# Tuning a minibinder against a YaeQ family protein

The target is a YaeQ family protein from Bdellovibrionales.

Target sequence: MLYRFQIELSDIDRGVYESLDFRVAQHPSETYPYMLSRVLAYCLAYQDGLEFTPGGLADPDAPALRKLGGLNTIDLWIEIGNPSARKLHKAGKSAKEVMVFTYKNPEVLLTEVKNGDVHRASDLQISAFDAKFLDLLGEKVEKNNTWSLLVQQGQMDITVKGETFTSDVGQFSVT

Starting binder, 79 residues: QRRLSRRGRADELERLRALASYLSSAARAARGSGSPEAVDELIALLEQMLSSASRYERHIIRAYLRQLEAYRAQQRRRQ

Computed backbone of the complex, before any changes:
């Protein structure tokens, strides 16, 4: 199903202020928490040129979101969920910057990375969403969505249809 | 605004963060007071601030207005 998102983004932590208007196709095998994590990652990592990778969910070796650089390079590689250490190793060799946005247990992901042979593991930026927050937010999703997203001090406030939903975004790194 | 000097850009970013910090605290206080009048007064203040706000200040002020208006509407439904 194709969803439209019109999101007024005020990311105080990064100094990013944008009126976003984009579409997301939910793939038949894609869960609601996964799709919403893709939407939130797009906002929280927003920069010019960031895109949902065309055919990304159909290609196990592709990022879920990306920003291409010059000369067939990848400036930003974004993973959703808890990817394998093998995939993160490939991402680290392929891209200038790698981020993970997970709706799953971030400690499981950290253990996987620490025990694996992940290229530039210490540069990996891991953000975690609260699963209950994604479930509540999912109950408000429609074909056309108008959100206000405020990000301040690691906390998200999403205002949609006269209600505000608040959640922290966990931040983790491999050290 | 995109052509601001490095110092001018840094000053603007600092002012925007200060504005956001003030509005966050004021909104939290108004909601926590239990006073519908405190919420109404803060909304009115933010609406006045929009008339003289810069583009990025307007973005921040509108975000807090949407939050406060949602809160006010939710409180009225509980009555």
């Amino acid at each position: 199903m194709l969803y439209r998102f019109q999101i007024e983004l005020s990311d105080i932590d990064r100094g990013v202020y944008e009126s976003l208007d984009f579409r997301v196709a939910q793939h038949p095998s894609e869960t609601y928490p996964y799709m919403l994590s893709r939407v939130l990652a797009y906002c929280l990592a927003y920069q010019d040129g960031l895109e949902f990778t065309p055919g990304g969910l159909a290609d196990p070796d592709a990022p879920a979101l990306r920003k291409l650089g010059g000369l067939n390079t990848i400036d930003l590689w974004i993973e959703i969920g808890n990817p394998s250490a093998r995939k993160l190793h490939k991402a680290g060799k392929s891209a200038k910057e790698v981020m993970v946005f997970t709706y799953k247990n971030p400690e499981v992901l950290l253990t996987e990375v620490k025990n694996g042979d992940v290229h530039r593991a210490s540069d990996l930026q891991i953000s975690a969403f609260d699963a209950k927050f994604l479930d509540l937010l999912g109950e408000k999703v429609e074909k056309n969505n108008t959100w206000s997203l405020l990000v301040q001090q690691g906390q998200m406030d999403i205002t949609v249809k006269g209600e505000t939903f608040t959640s922290d975004v966990g931040q983790f790194s491999v050290t | 605004q995109r052509r601001l000097s490095r110092r001018g850009r840094a000053d603007e970013l600092e002012r925007l963060r200060a504005l956001a910090s003030y509005l966050s605290s004021a909104a939290r206080a108004a909601r926590g007071s239990g006073s519908p009048e405190a919420v109404d007064e803060l909304i009115a203040l933010l609406e006045q601030m929009l008339s003289s706000a810069s583009r990025y200040e307007r973005h921040i002020i509108r975000a807090y207005l949407r939050q406060l208006e949602a809160y006010r509407a939710q409180q009225r439904r509980r009555q």

Every structure and binding effect here is inferred by computation, and none has been observed in an experiment.

1. The first mutant is S24T/A63W. Binder S24, on helix 1, grazes target Q152, while A63, on helix 3, lies lightly against target S10, S148 and L150. Placed in the starting design, our initial baseline, the pair shifts predicted binding sharply for the worse. No reliable complex emerges. Tryptophan may be too large for the space over the target's strands, though the two replacements cannot be judged separately.

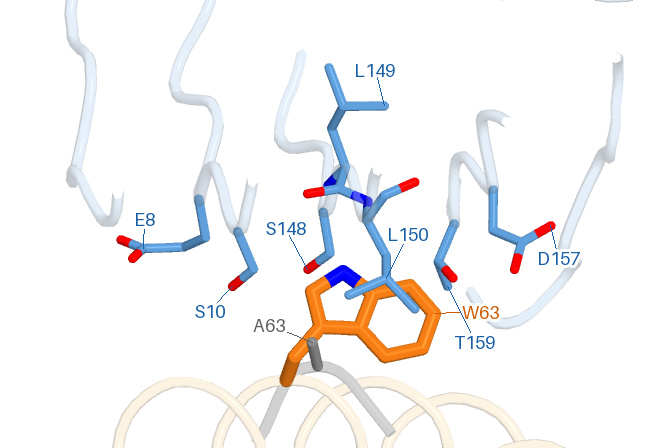
A63W near target E8, S10, S148 and L150, with the old side chain gray, the new one orange and target residues blue. Each close-up shows one of several predicted models, with close polar atoms joined by dashes; the text counts only contacts that most of the models share.

2. Next is I60V/R66Y, both on helix 3. Binder I60 rests on target I12 and Y17, and R66 lies against target E8 and S148. This mutant is predicted to bind less strongly. V60 only brushes its neighbors, and Y66 trades E8 for T159. Thinner hydrophobic packing or the loss of a positive charge near E8 could be responsible.

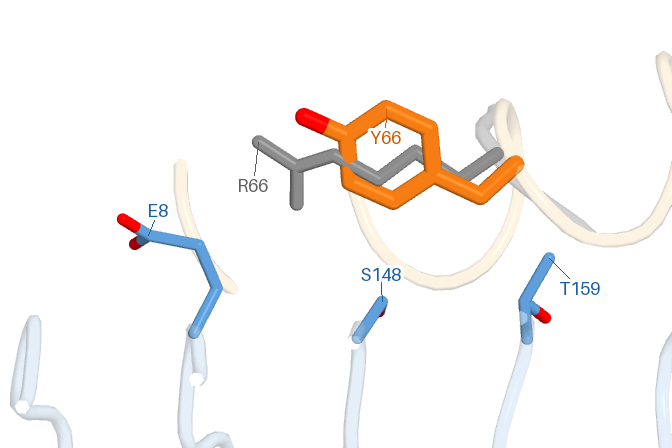
R66Y with target E8, S148 and T159.

3. S21Q lengthens a helix 1 residue that just reaches target Q152. What it does to predicted binding, relative to the baseline, is essentially nothing. Glutamine makes the same glancing contact, apparently finding no new partner, so the serine stays.

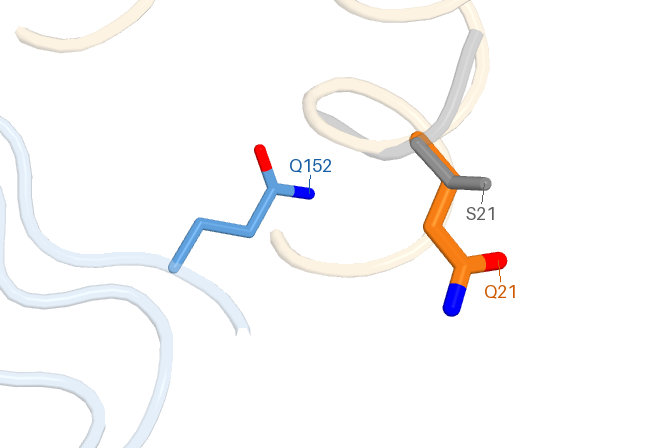
S21Q beside target Q152.

4. A63K replaces only the alanine facing target S10, S148 and L150. Its predicted effect is to weaken binding greatly. The binder has no dependable placement on the target. Together with the tryptophan mutant, this suggests that alanine's light contacts reflect a tight space, where a buried charge would add to the cost.

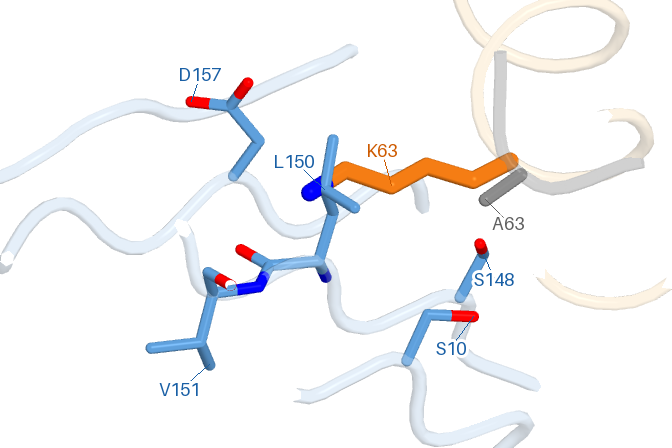
A63K laid onto the earlier design's pose, near target S10, S148, L150 and D157.

5. Q67N shortens a helix 3 residue that hydrogen-bonds to target D157 and sits against D157 and T164. In the computational screen, it is predicted to weaken binding severely. Again the complex cannot be modelled with confidence. Asparagine keeps the amide but has one less methylene, so it may bring a polar group into the interface while covering the surface poorly.

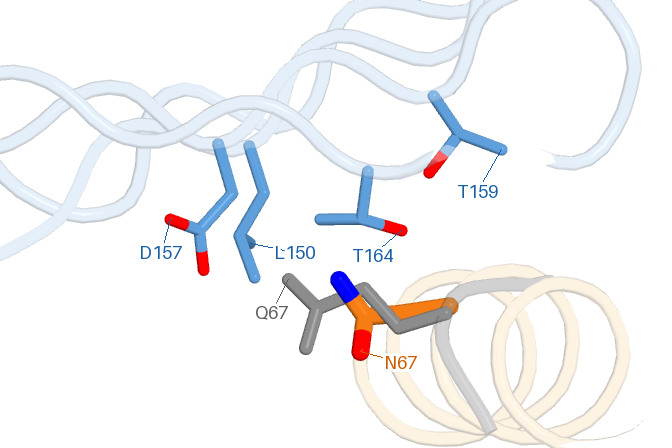
Q67N among target L150, D157, T159 and T164.

6. A70S adds a hydroxyl farther along helix 3, where alanine nestles against target G162 and E163. Placed in the baseline, it shifts predicted binding unfavorably. Serine hydrogen-bonds to the G162 backbone but loses the E163 contact. The new bond may not repay the cost of stripping water from the hydroxyl, and serine is also a poorer helix former.

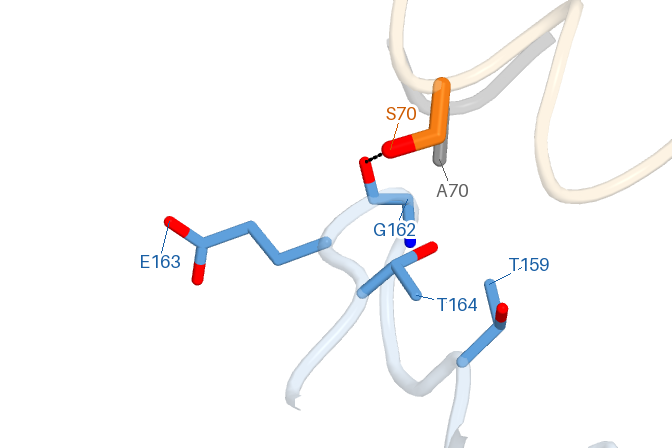
A70S near target G162 and E163.

7. Y56K exchanges a helix 3 tyrosine that leans on target Y17 for a flexible, positive side chain. The mutant is predicted to bind more strongly and becomes the baseline. Lysine still lies against Y17, and neighboring binder R55 gains a hydrogen bond to that residue's backbone. The slimmer side chain may let the helix settle better, and its charge plausibly suits a region that includes target E18.

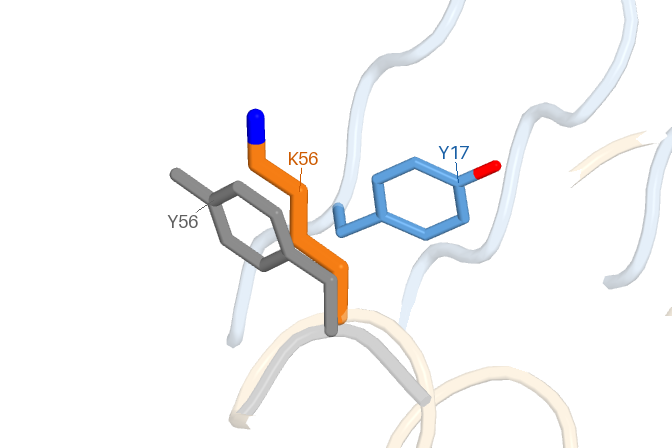
Y56K beside target Y17.

8. Q67N/R77Y pairs asparagine at the position facing target D157 and T164 with a replacement at binder R77, which has no lasting target contact. Relative to the new baseline, predicted binding falls steeply. The binder shifts, and N67 hydrogen-bonds to target T159 instead, while Y77 remains unengaged. On helix 1, L16 leaves target Y17, L13 meets target I12, and R17 swaps I12 for Q152 and a salt bridge with D13. Given mutant 5, asparagine is the likelier culprit.

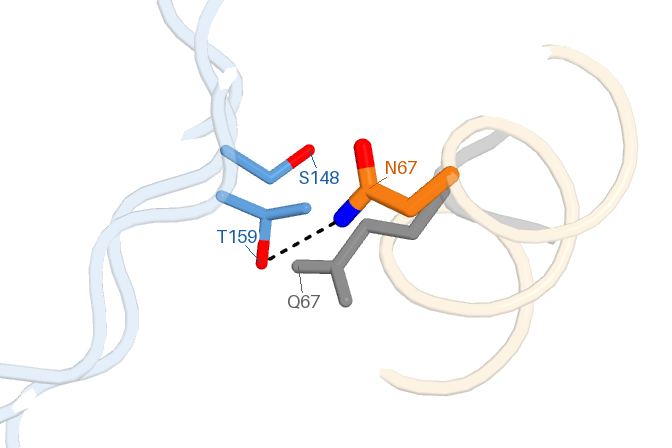
Q67N near target S148 and T159, with the old binder laid onto the new pose.

9. L13Q/Q67H changes binder L13, which skims target I12 and G15 from helix 1, along with Q67, the partner of target D157. The pair is expected to weaken binding substantially. Q13 makes no stable contact, H67 keeps only T164, and binder R17 loses its hydrogen bond to the target I12 backbone. A rigid ring may fit poorly against D157, but either replacement could contribute.

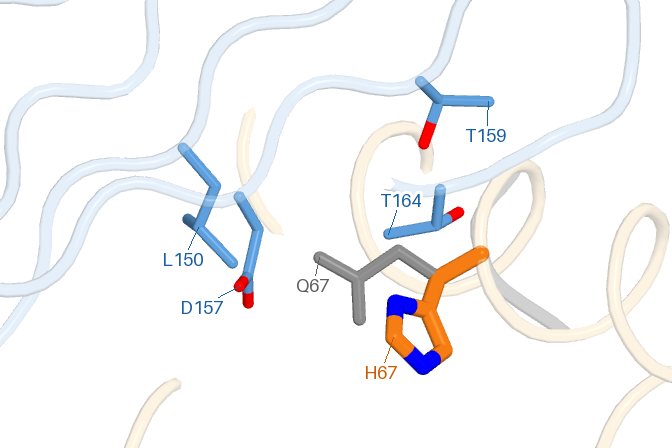
Q67H among target L150, D157, T159 and T164.

10. R55L/I60S alters binder R55, which hydrogen-bonds to the backbone of target Y17, and I60, which covers target I12 and Y17. The screen predicts much weaker binding. No trustworthy pose is found. Leucine's side chain cannot make that hydrogen bond, and serine offers little hydrophobic surface. The latter concern echoes mutant 2, although neither mutant isolates position 60.

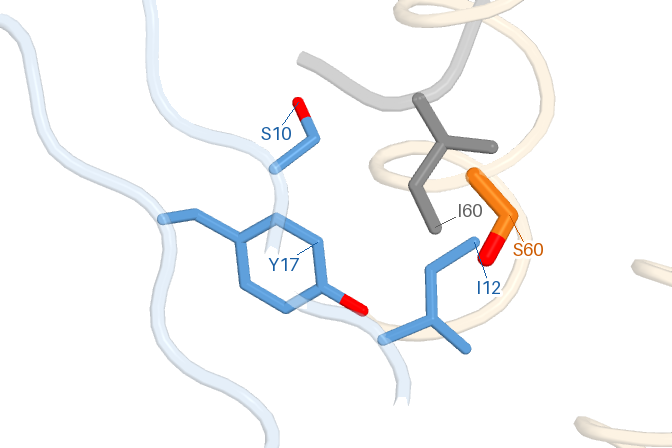
I60S with target S10, I12 and Y17.

11. Q67I puts a branched hydrocarbon in place of the glutamine that hydrogen-bonds to target D157 and touches T164. It shifts predicted binding favorably and joins Y56K in the baseline. Isoleucine rests on D157 with no hydrogen bond, so that bond is evidently dispensable. With target L150 nearby, nonpolar bulk may fit better than asparagine or histidine, though the contacts alone do not explain the gain.

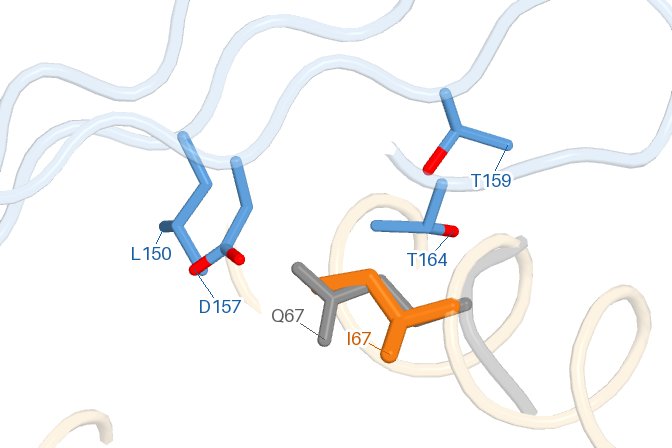
Q67I among target L150, D157, T159 and T164.

12. R31M removes a charge from a helix 1 position with no persistent target contact. The mutant is expected to bind about as strongly as the baseline. Methionine is equally uninvolved, which fits a site away from the interface, and is not kept.

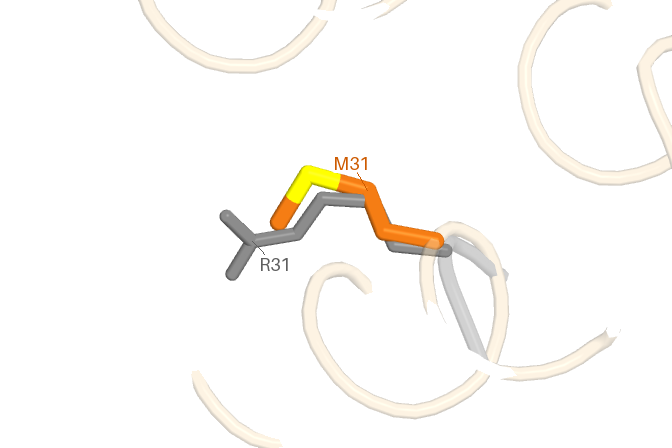
R31M, with no target residue close enough to draw.

13. S24R/H59F changes both contacting helices. Binder S24 grazes target Q152. H59, on helix 3, lies against target Y17 and E18, hydrogen-bonds to the L9 backbone, and uses its own backbone to bond to S10. The pair improves predicted binding and is carried forward. R24 lies along Q152 and hydrogen-bonds to target Q153. F59 gives up the L9 bond but keeps the other contacts and adds target E8, which also gains a salt bridge with binder R62. Longer reach and broader ring packing could both help, so neither replacement gets sole credit.

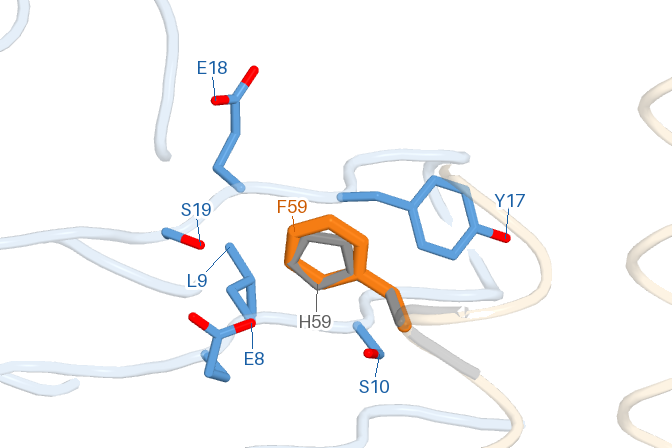
H59F with target E8, L9, S10, Y17, E18 and S19.

14. In A20G/D40E, binder A20, on helix 1, touches target I12 and bonds through its backbone to Q152, while D40, on helix 2, has no regular target partner. Predicted binding is left about as it is, and so is the baseline. Glycine loses the I12 contact but retains the hydrogen bond, and E40 stays out of contact. The alanine methyl seems to contribute little.

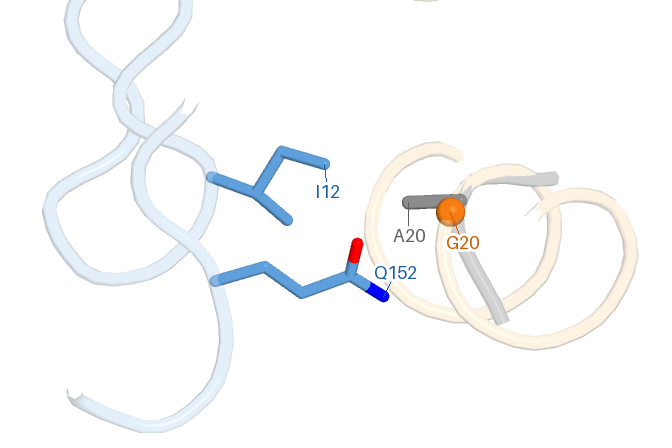
A20G near target I12 and Q152.

15. R55K keeps the positive charge on the binder residue that hydrogen-bonds to the backbone of target Y17. It is predicted to leave binding roughly unchanged and is not adopted. Lysine makes no sustained contact, which suggests that this bond is optional. That points toward I60S as the larger problem in mutant 10, although leucine at 55 remains untested alone.

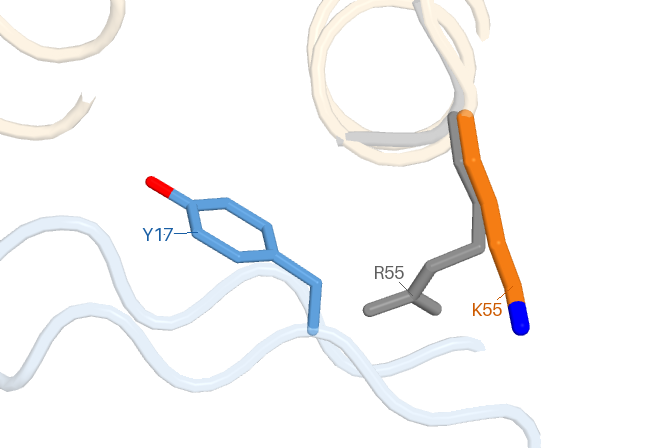
R55K beside target Y17.

16. R24H/R66N replaces two binder arginines: R24, which engages target Q152 and Q153, and R66, now resting on target S148 and T159. Placed in the baseline, the pair leaves predicted binding about where it was, so both arginines stay. H24 only grazes Q152, while N66 keeps both neighbors and adds a hydrogen bond to S148. A loss and a gain may cancel, or both positions may simply be tolerant.

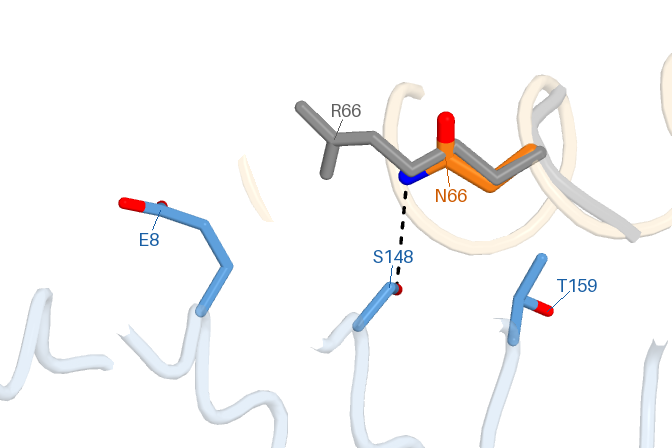
R66N with target E8, S148 and T159.

17. A20L enlarges the binder alanine that touches target I12 and bonds through its backbone to Q152. This mutant is predicted to bind less strongly. Leucine still meets I12, but the backbone bond disappears. Binder L16 loses target Y17, R17 loses its bond to the target D13 backbone, and R24 exchanges packing on Q152 for a hydrogen bond. Since glycine is tolerated, the extra bulk likely nudges helix 1 out of place.

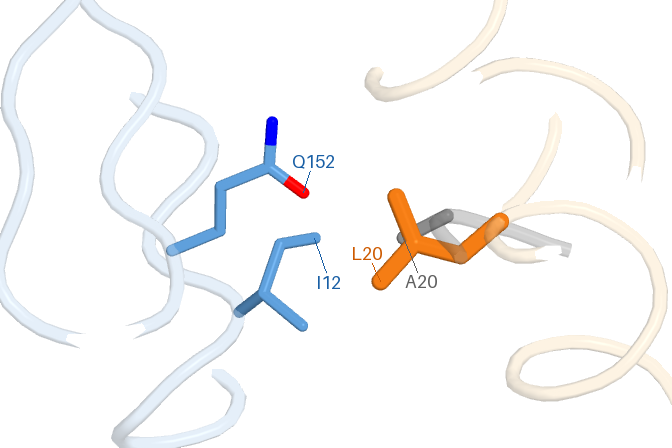
A20L near target I12 and Q152.

The best design overall is mutant 13, which carries S24R/Y56K/H59F/Q67I. It has a confidently modelled interface and is predicted to bind far more strongly than the start.

Final sequence: QRRLSRRGRADELERLRALASYLRSAARAARGSGSPEAVDELIALLEQMLSSASRKERFIIRAYLRILEAYRAQQRRRQ

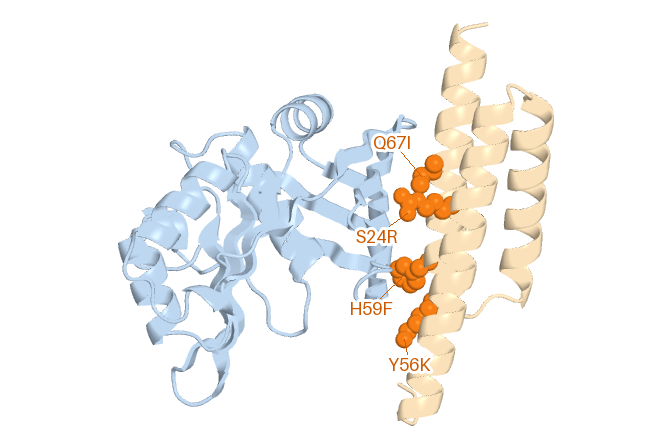
The whole final complex, with the target pale blue, the binder pale orange and side chains that differ from the start as orange spheres.

The predictions favor a binder that lays helix 3 across the target's strands, with helix 1 in support. Around target I12 and Y17, they favor hydrophobic coverage from binder L16, F59 and I60, and lysine over tyrosine at 56. On the neighboring strands, they favor isoleucine at binder position 67 against target D157. Binder Y64 covers target L150 and hydrogen-bonds to Q152, while R62 pairs with target E8, though neither is tested by replacement. The arginines at binder positions 24, 55 and 66 make contacts but appear negotiable.

Small side chains are preferred at the close approaches: alanine or glycine at binder position 20, alanine at 63 over target L150, and alanine at 70 against target G162 and E163. The predictions argue against bulk at 20 or 63, serine at 70, asparagine and possibly histidine at 67, and probably anything smaller than isoleucine at 60. Overall, a snug fit appears to matter more to this target than an extra hydrogen bond.